Client: One lysine stands out on this target, an MPB70-like secreted protein from Roseovarius sp. It is a lone positive charge in a patch made mostly of greasy side chains, and I want to learn what a small helical binder should place around it. I'd like to take one change at a time, each tried on the best design so far.
Target sequence: MFAPVNDAFAALPEGTVETLLMPENKAMLQKVLTAHVVAGDWSAADIIAAARASKDGFYHFNAVSGDALSAQVKGNSVYILDESGNAARVTVADVDQSNGVIHVINAVLVPK
Starting binder: RLHLPTKFGGNTELERAAERLLDVFDETRGNTGSPEFLDAFNSILDASDRAADAGDDRSWRSFAYFMMNFDSAAARAAQ

Backbone model:
Amino acid sequence: MFAPVNDAFAALPEGTVETLLMPENKAMLQKVLTAHVVAGDWSAADIIAAARASKDGFYHFNAVSGDALSAQVKGNSVYILDESGNAARVTVADVDQSNGVIHVINAVLVPK
Amino acid sequence: RLHLPTKFGGNTELERAAERLLDVFDETRGNTGSPEFLDAFNSILDASDRAADAGDDRSWRSFAYFMMNFDSAAARAAQ
């Protein structure tokens, strides 16, 4: 799971959260929520290895929503890129290996 | 166990699904890739669909806030 910090939600454009709270936009909210969940146990090491083995430097995968995501290693950081071209940096990876696979990110993933 | 409010305007289906999500997150120790978590996650999404289709706007707004706070709480618990 890619878990955004509180500040990541605050950084969304003004009115975005209010729009997502409207029941007529339920499909968009559900899509945003499912874009952060990935099936299986993907460690930071797994992600880094896949990105480095790729010829373009990106590991391409799908969230539970089916939305396309990619991971890139840039410098000493892993970035998760959404379909909209936003990049979220993994600030804390593989936190507490006994707690499964949660990666803390600094931005909300927004699928198309 | 994450400490999040689960009272959603009296929508018992949503409230039960939210309680289950919190319980399963705790039981799996945050393993959000597990089949158990994915099932609980899909169940609350399904309940939210029914609330939105029924025009239960207050319960739906409570659900939306719950899920955004859940994501942030999971990030804090992982740190």
């Amino acid at each position: 799971m890619f878990a955004p910090v509180n500040d990541a939600f605050a950084a969304l454009p003004e009115g975005t959260v209010e729009t997502l709270l409207m029941p007529e936009n339920k499909a968009m909210l559900q899509k945003v929520l499912t874009a952060h969940v990935v099936a299986g146990d993907w460690s930071a090491a797994d992600i880094i290895a896949a990105a480095r083995a790729s010829k373009d430097g990106f590991y391409h995968f799908n969230a539970v929503s089916g939305d396309a995501l990619s991971a890139q290693v840039k410098g000493n950081s892993v970035y998760i890129l959404d379909e909209s071209g936003n990049a979220a940096r993994v600030t804390v990876a593989d936190v507490d290996q006994s707690n499964g696979v949660i990666h803390v990110i600094n931005a909300v993933l927004v699928p198309k | 166990r994450l400490h999040l409010p689960t009272k959603f305007g009296g929508n018992t289906e949503l409230e039960r699904a939210a309680e289950r999500l919190l319980d399963v997150f705790d039981e799996t120790r945050g393993n959000t890739g597990s089949p158990e978590f994915l099932d609980a996650f899909n169940s609350i999404l399904d309940a939210s669909d029914r609330a939105a289709d029924a025009g239960d706007d207050r319960s739906w707004r409570s659900f939306a806030y719950f899920m955004m706070n859940f994501d942030s709480a999971a990030a804090r618990a992982a740190q």

Consultant: Then the starting binder is our first incumbent. Structures and verdicts alike are computed here, not measured, so whether any of these designs really binds is unknown. The model also has no settled position for the starting binder on the target, so at first there are no contacts we can trust.

Client: Let's begin on the binder's second helix. Is aspartate 53 to leucine likely to be harmful to binding?

Consultant: Yes, likely harmful: the variant is predicted to bind worse, and aspartate stays. Neither version gives a dependable pose, so contacts can't explain the result. The change swaps a negative charge for a greasy side chain, and losing that charge near a lysine-bearing surface is a possible cause.

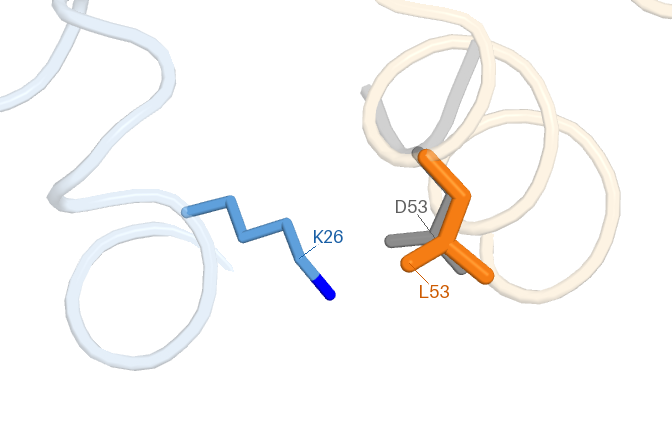
Close-up of aspartate 53 to leucine, with the old side chain in gray, the new one in orange and the target's Lys26 in blue. In every panel, a dashed line is a polar contact in that particular model; the text goes by what most predictions agree on, which may be fewer bonds.

Client: I'm working through a panel of designs, and next is the neighbouring position on that helix. Does alanine 52 to leucine make the binder stick better to the target?

Consultant: No, it is predicted to make binding worse, so alanine 52 stays in the incumbent. The pose is uncertain before and after. Leucine is much bulkier than alanine, and the extra size may not fit here, but no reliable contact confirms that.

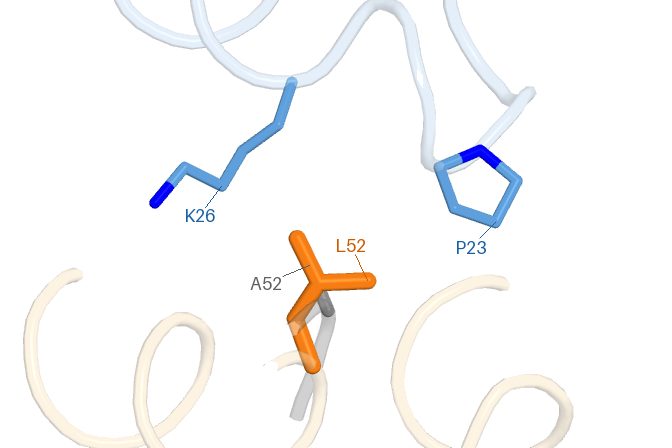
Close-up of alanine 52 to leucine, with the target's Pro23 and Lys26.

Client: True or false: relative to the incumbent, alanine 64 to methionine, on the third helix, would favor binding to the target.

Consultant: False; it is predicted to disfavor binding, and the incumbent is unchanged. Again there is no trustworthy pose on either side of the change. Methionine is greasy but far longer than alanine, so crowding is a reasonable suspicion and no more than that.

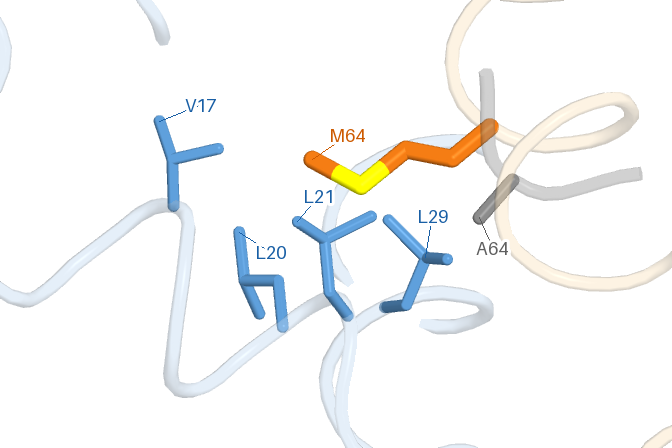
Close-up of alanine 64 to methionine, with the target's Val17, Leu20, Leu21 and Leu29.

Client: Back on the second helix, is leucine 45 to proline likely to be harmful to binding?

Consultant: Yes, likely harmful; the model expects weaker binding, and leucine 45 is kept. No firm contacts are available for either residue. Proline fits poorly within a helix, so the likeliest explanation is damage to the binder's own shape rather than the loss of any particular touch on the target.

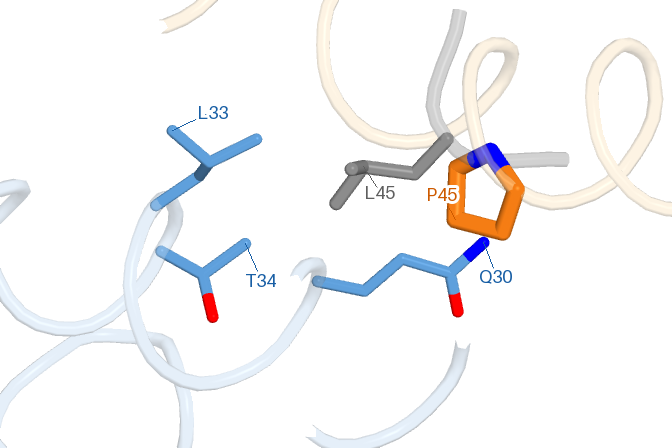
Close-up of leucine 45 to proline, with the target's Gln30, Leu33 and Thr34.

Client: Let me return to the aspartate we started with and take its side chain away altogether. Does aspartate 53 to glycine make the binder stick better to the target?

Consultant: No, binding is predicted to get worse, and aspartate 53 remains. The pose is still unsettled. Leucine and glycine are very different in size, yet both lack the acid's charge and both lose ground, which fits the idea that the charge matters. Glycine also makes a helix more flexible, so the case isn't clean.

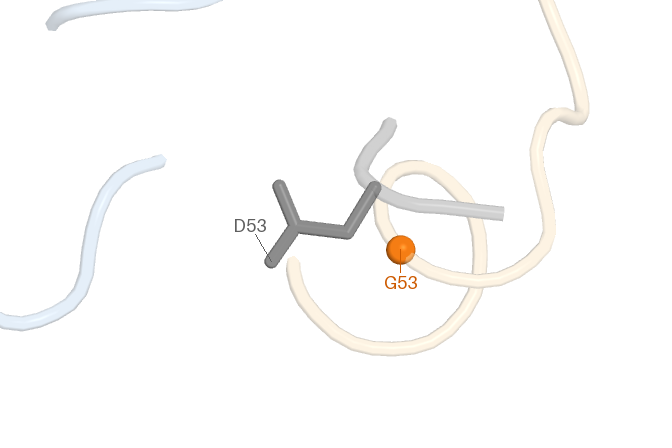
Close-up of aspartate 53 to glycine, with the old binder laid onto the new pose and no target residue close enough to be drawn.

Client: Now the loop between the first two helices. True or false: relative to the incumbent, glycine 30 to lysine would favor binding to the target.

Consultant: False; predicted binding is about the same, and glycine is retained. A long, positively charged side chain replaces no side chain at all, with little consequence. Without a confident pose, the contacts can't say why this position is so tolerant.

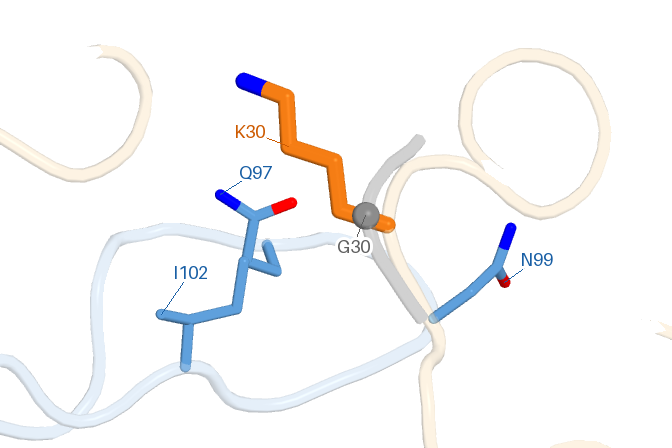
Close-up of glycine 30 to lysine, with the target's Gln97, Asn99 and Ile102.

Client: On the third helix, is methionine 67 to leucine likely to be harmful to binding?

Consultant: Yes, likely harmful: the variant is predicted to be worse, so methionine 67 stays. Both side chains are greasy, so lost greasiness is not the answer. They differ in shape and flexibility, but nothing in the uncertain poses shows which difference counts. This one is best left unexplained.

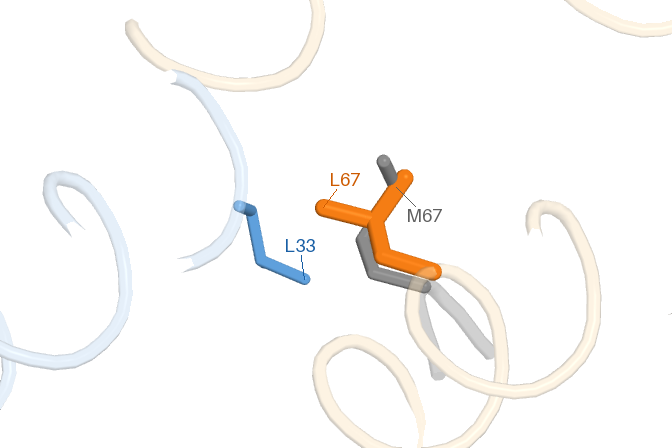
Close-up of methionine 67 to leucine, with the target's Leu33.

Client: Two positions earlier on the same helix there is a tyrosine. Does tyrosine 65 to leucine make the binder stick better to the target?

Consultant: Yes, it improves predicted binding by a large margin, and leucine 65 enters the incumbent. The tyrosine had no dependable contacts; with leucine, the model settles on a pose in which this side chain rests against the target's Leu21. Leucine lacks tyrosine's polar hydroxyl, so a greasy partner for a greasy residue is a plausible reason.

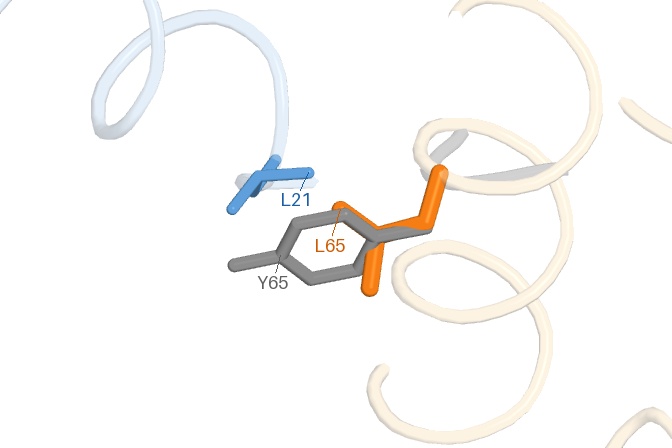
Close-up of tyrosine 65 to leucine, with the target's Leu21.

Client: So contacts can now be read. Further along that helix, true or false: relative to the incumbent, phenylalanine 70 to valine would favor binding to the target.

Consultant: False; it is predicted to disfavor binding strongly, and phenylalanine 70 is kept. In the incumbent its ring lies against the target's Met1. With valine, the confident pose disappears altogether. Valine is still greasy, but it is smaller and has no aromatic ring, so it probably covers too little of that methionine.

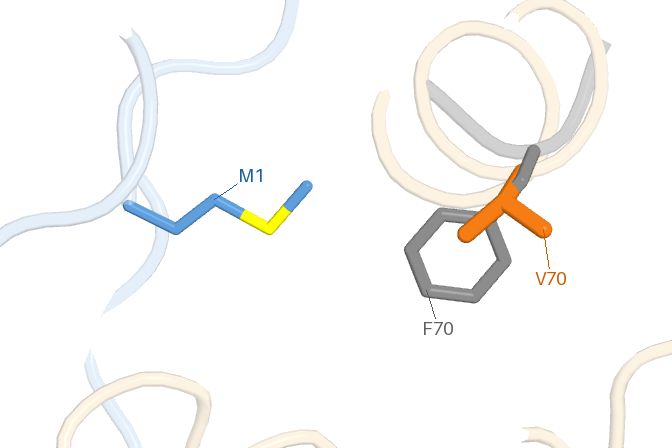
Close-up of phenylalanine 70 to valine, with the target's Met1.

Client: At the start of the third helix, is aspartate 57 to serine likely to be harmful to binding?

Consultant: No, likely neutral; predicted binding stays about level, and aspartate 57 is retained. Either residue touches the target's Pro23. Proline carries no charge for the aspartate to pair with, which may be why giving up the acid costs so little here.

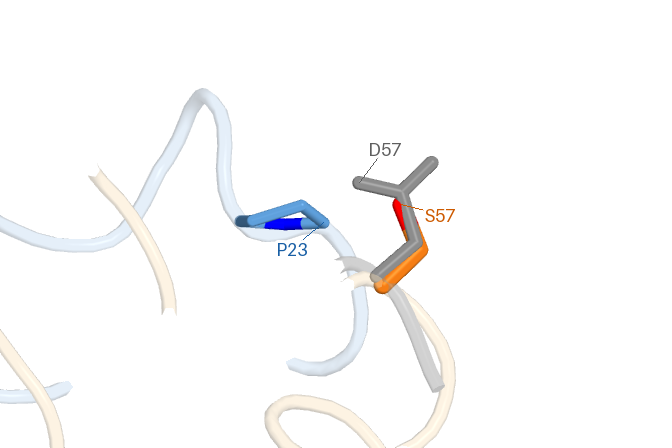
Close-up of aspartate 57 to serine, with the target's Pro23.

Client: There is another acid near the far end of that helix, just after phenylalanine 70. Does aspartate 71 to methionine make the binder stick better to the target?

Consultant: Yes, predicted binding is far better, and methionine 71 joins leucine 65 in the incumbent. The aspartate sat against the target's Met1, Pro4 and Phe9. Methionine keeps Pro4 and Phe9, gives up Met1, and reaches Leu33 and His36. Nearby, the binder's Ser72 gains a side-chain hydrogen bond to the backbone of Pro4 and a contact with Asn6, while Thr32 gains Ile102; Gln79 loses Val92. The likely reason is that a long, greasy side chain suits these mostly greasy neighbours better than a charge does.

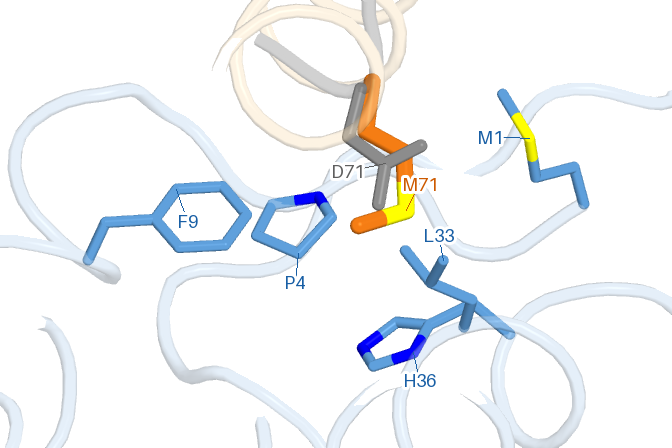
Close-up of aspartate 71 to methionine, with the target's Met1, Pro4, Phe9, Leu33 and His36.

Client: Near the start of the binder, in a loop, true or false: relative to the incumbent, phenylalanine 8 to leucine would favor binding to the target.

Consultant: False; predicted binding is essentially unaffected, and phenylalanine 8 stays. Neither side chain makes a lasting contact with the target. That probably explains the result: one greasy residue replaces another away from the interface.

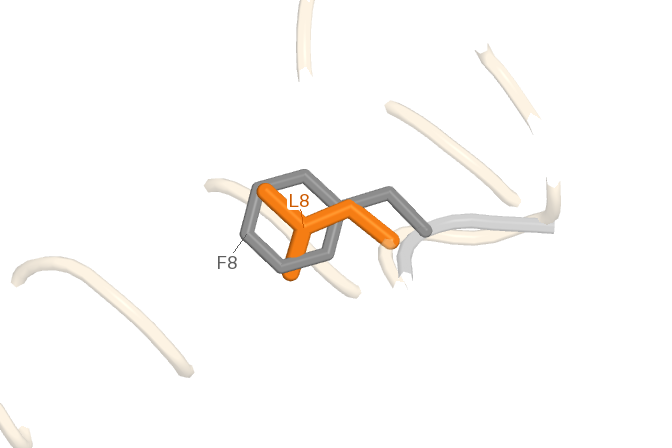
Close-up of phenylalanine 8 to leucine, with no target residue close enough to be drawn.

Client: On the second helix, is glutamate 36 to arginine likely to be harmful to binding? It reverses the charge.

Consultant: No, likely neutral, with predicted binding about the same; glutamate is kept. Neither the acid nor the arginine holds any target residue steadily. Even a full reversal of charge seems to matter little when the side chain has no partner across the interface.

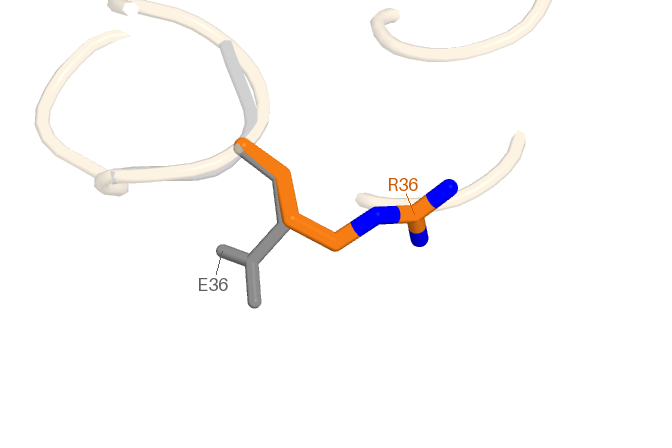
Close-up of glutamate 36 to arginine, with no target residue close enough to be drawn.

Client: Let me revisit the alanine on the third helix with a smaller replacement than methionine. Does alanine 64 to valine make the binder stick better to the target?

Consultant: No, binding is predicted to stay roughly where it was, so alanine 64 remains. Alanine touches the target's Leu21; valine touches Leu20, Leu21 and Leu29. Elsewhere, though, the binder's Trp60 loses Gln30, Met71 loses Leu33, and Ser72 loses its hydrogen bond to the backbone of Pro4. The gains and losses may simply cancel.

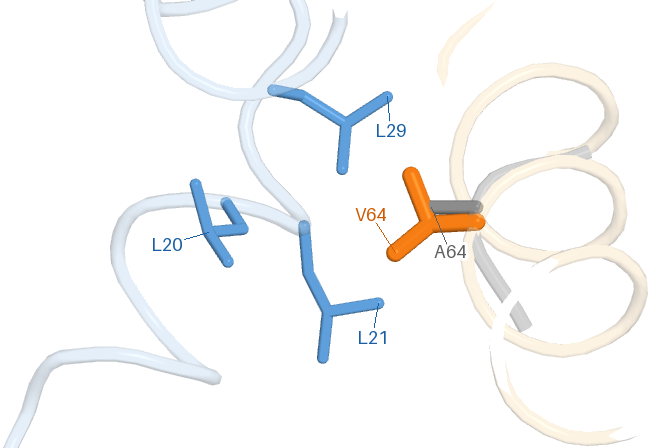
Close-up of alanine 64 to valine, with the target's Leu20, Leu21 and Leu29.

Client: True or false: relative to the incumbent, serine 48 to tyrosine, on the second helix, would favor binding to the target.

Consultant: False; it is predicted to disfavor binding, and serine 48 stays. The serine hydrogen-bonds to the target's Gln30. Tyrosine lies against Gln30 and Lys26 instead, and new hydrogen bonds appear from the binder's Asp49, Trp60 and Ser72. Yet Asp49 no longer packs on Lys26, and Ala52 and Asp57 both leave Pro23. The larger side chain may be disturbing its neighbours; counting hydrogen bonds alone would mislead here.

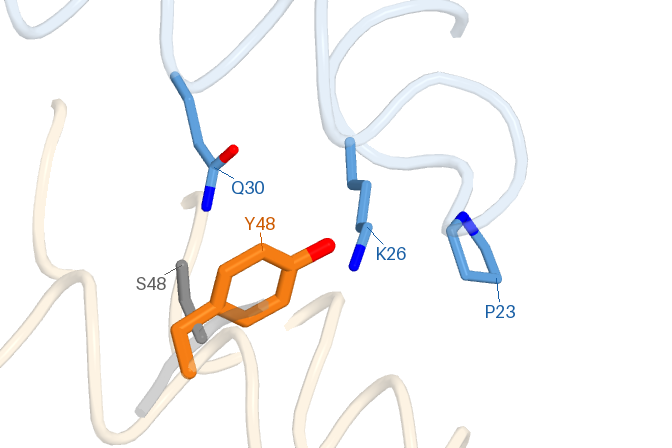
Close-up of serine 48 to tyrosine, with the target's Pro23, Lys26 and Gln30.

Client: On the first helix, is glutamate 15 to aspartate likely to be harmful to binding?

Consultant: No, likely neutral; the model sees about the same binding, and glutamate 15 is retained. Neither acid has a steady contact with the target, and the charge is preserved. Met71 does lose its touch on Leu33 in this variant, without a clear effect on the prediction.

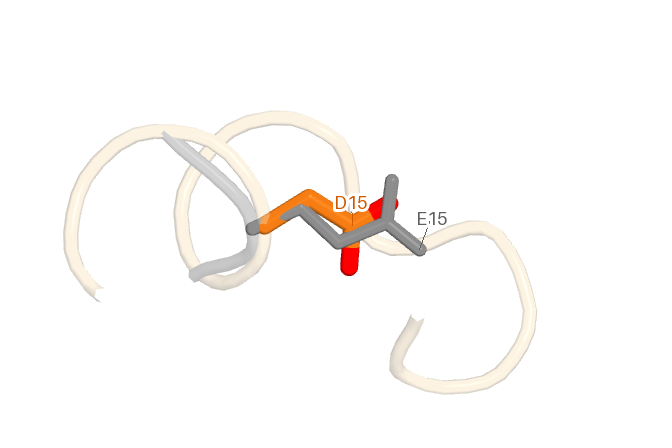
Close-up of glutamate 15 to aspartate, with no target residue close enough to be drawn.

Client: One more look at the phenylalanine that meets the target's first residue. Does phenylalanine 70 to lysine make the binder stick better to the target?

Consultant: No, it is predicted to make binding much worse, and phenylalanine 70 stays. Its contact with Met1 goes, along with any confident pose. Lysine is long but charged and not aromatic, so length alone doesn't seem to replace the ring. Valine failed in the predictions too, despite being greasy.

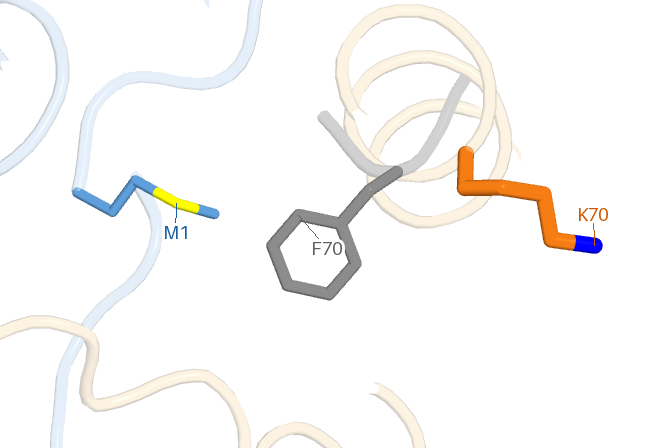
Close-up of phenylalanine 70 to lysine, with the target's Met1.

Client: Which design stands at the end, then?

Consultant: The incumbent carrying tyrosine 65 to leucine and aspartate 71 to methionine. It is predicted to be far better than the starting binder, with a confident interface.
Final binder: RLHLPTKFGGNTELERAAERLLDVFDETRGNTGSPEFLDAFNSILDASDRAADAGDDRSWRSFALFMMNFMSAAARAAQ

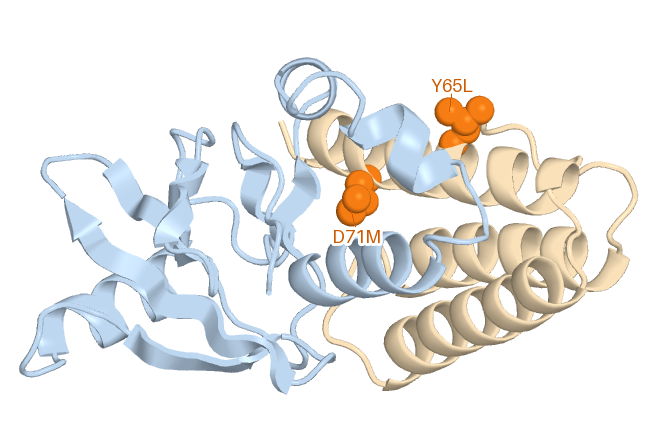
The whole final complex, with the target in pale blue, the binder in pale orange and the side chains that differ from the start as orange spheres.

Client: What does this target want from a binder?

Consultant: The predictions favor a third helix that is greasy where it meets the target. Leucine 65 sits on Leu21, methionine 67 on Leu33, and methionine 68 on Phe9, Val17 and Leu20. Position 70 favors an aromatic ring against Met1, and position 71 a long, greasy side chain among Pro4, Phe9, Leu33 and His36. Tryptophan 60 spans Leu21 to Gln30 and hydrogen-bonds to the backbone of Leu20, though no replacement for it was tried.

Around the lysine we opened with, Lys26, the predictions favor acids: aspartates 49 and 53 both form salt bridges with it, and both changes at 53 cost binding. Beside them, small residues look best. Serine 48 hydrogen-bonds to Gln30, and alanine 52 fits against Pro23 and Lys26. Alanine 64 tolerates valine but not methionine, though that methionine result came before the pose was settled.

What the predictions advise against is a charge at position 70 or 71, a proline at 45, and added bulk at 48 or 52. Positions 8, 15 and 36, which have no steady contact with the target, gave little return for the changes tried.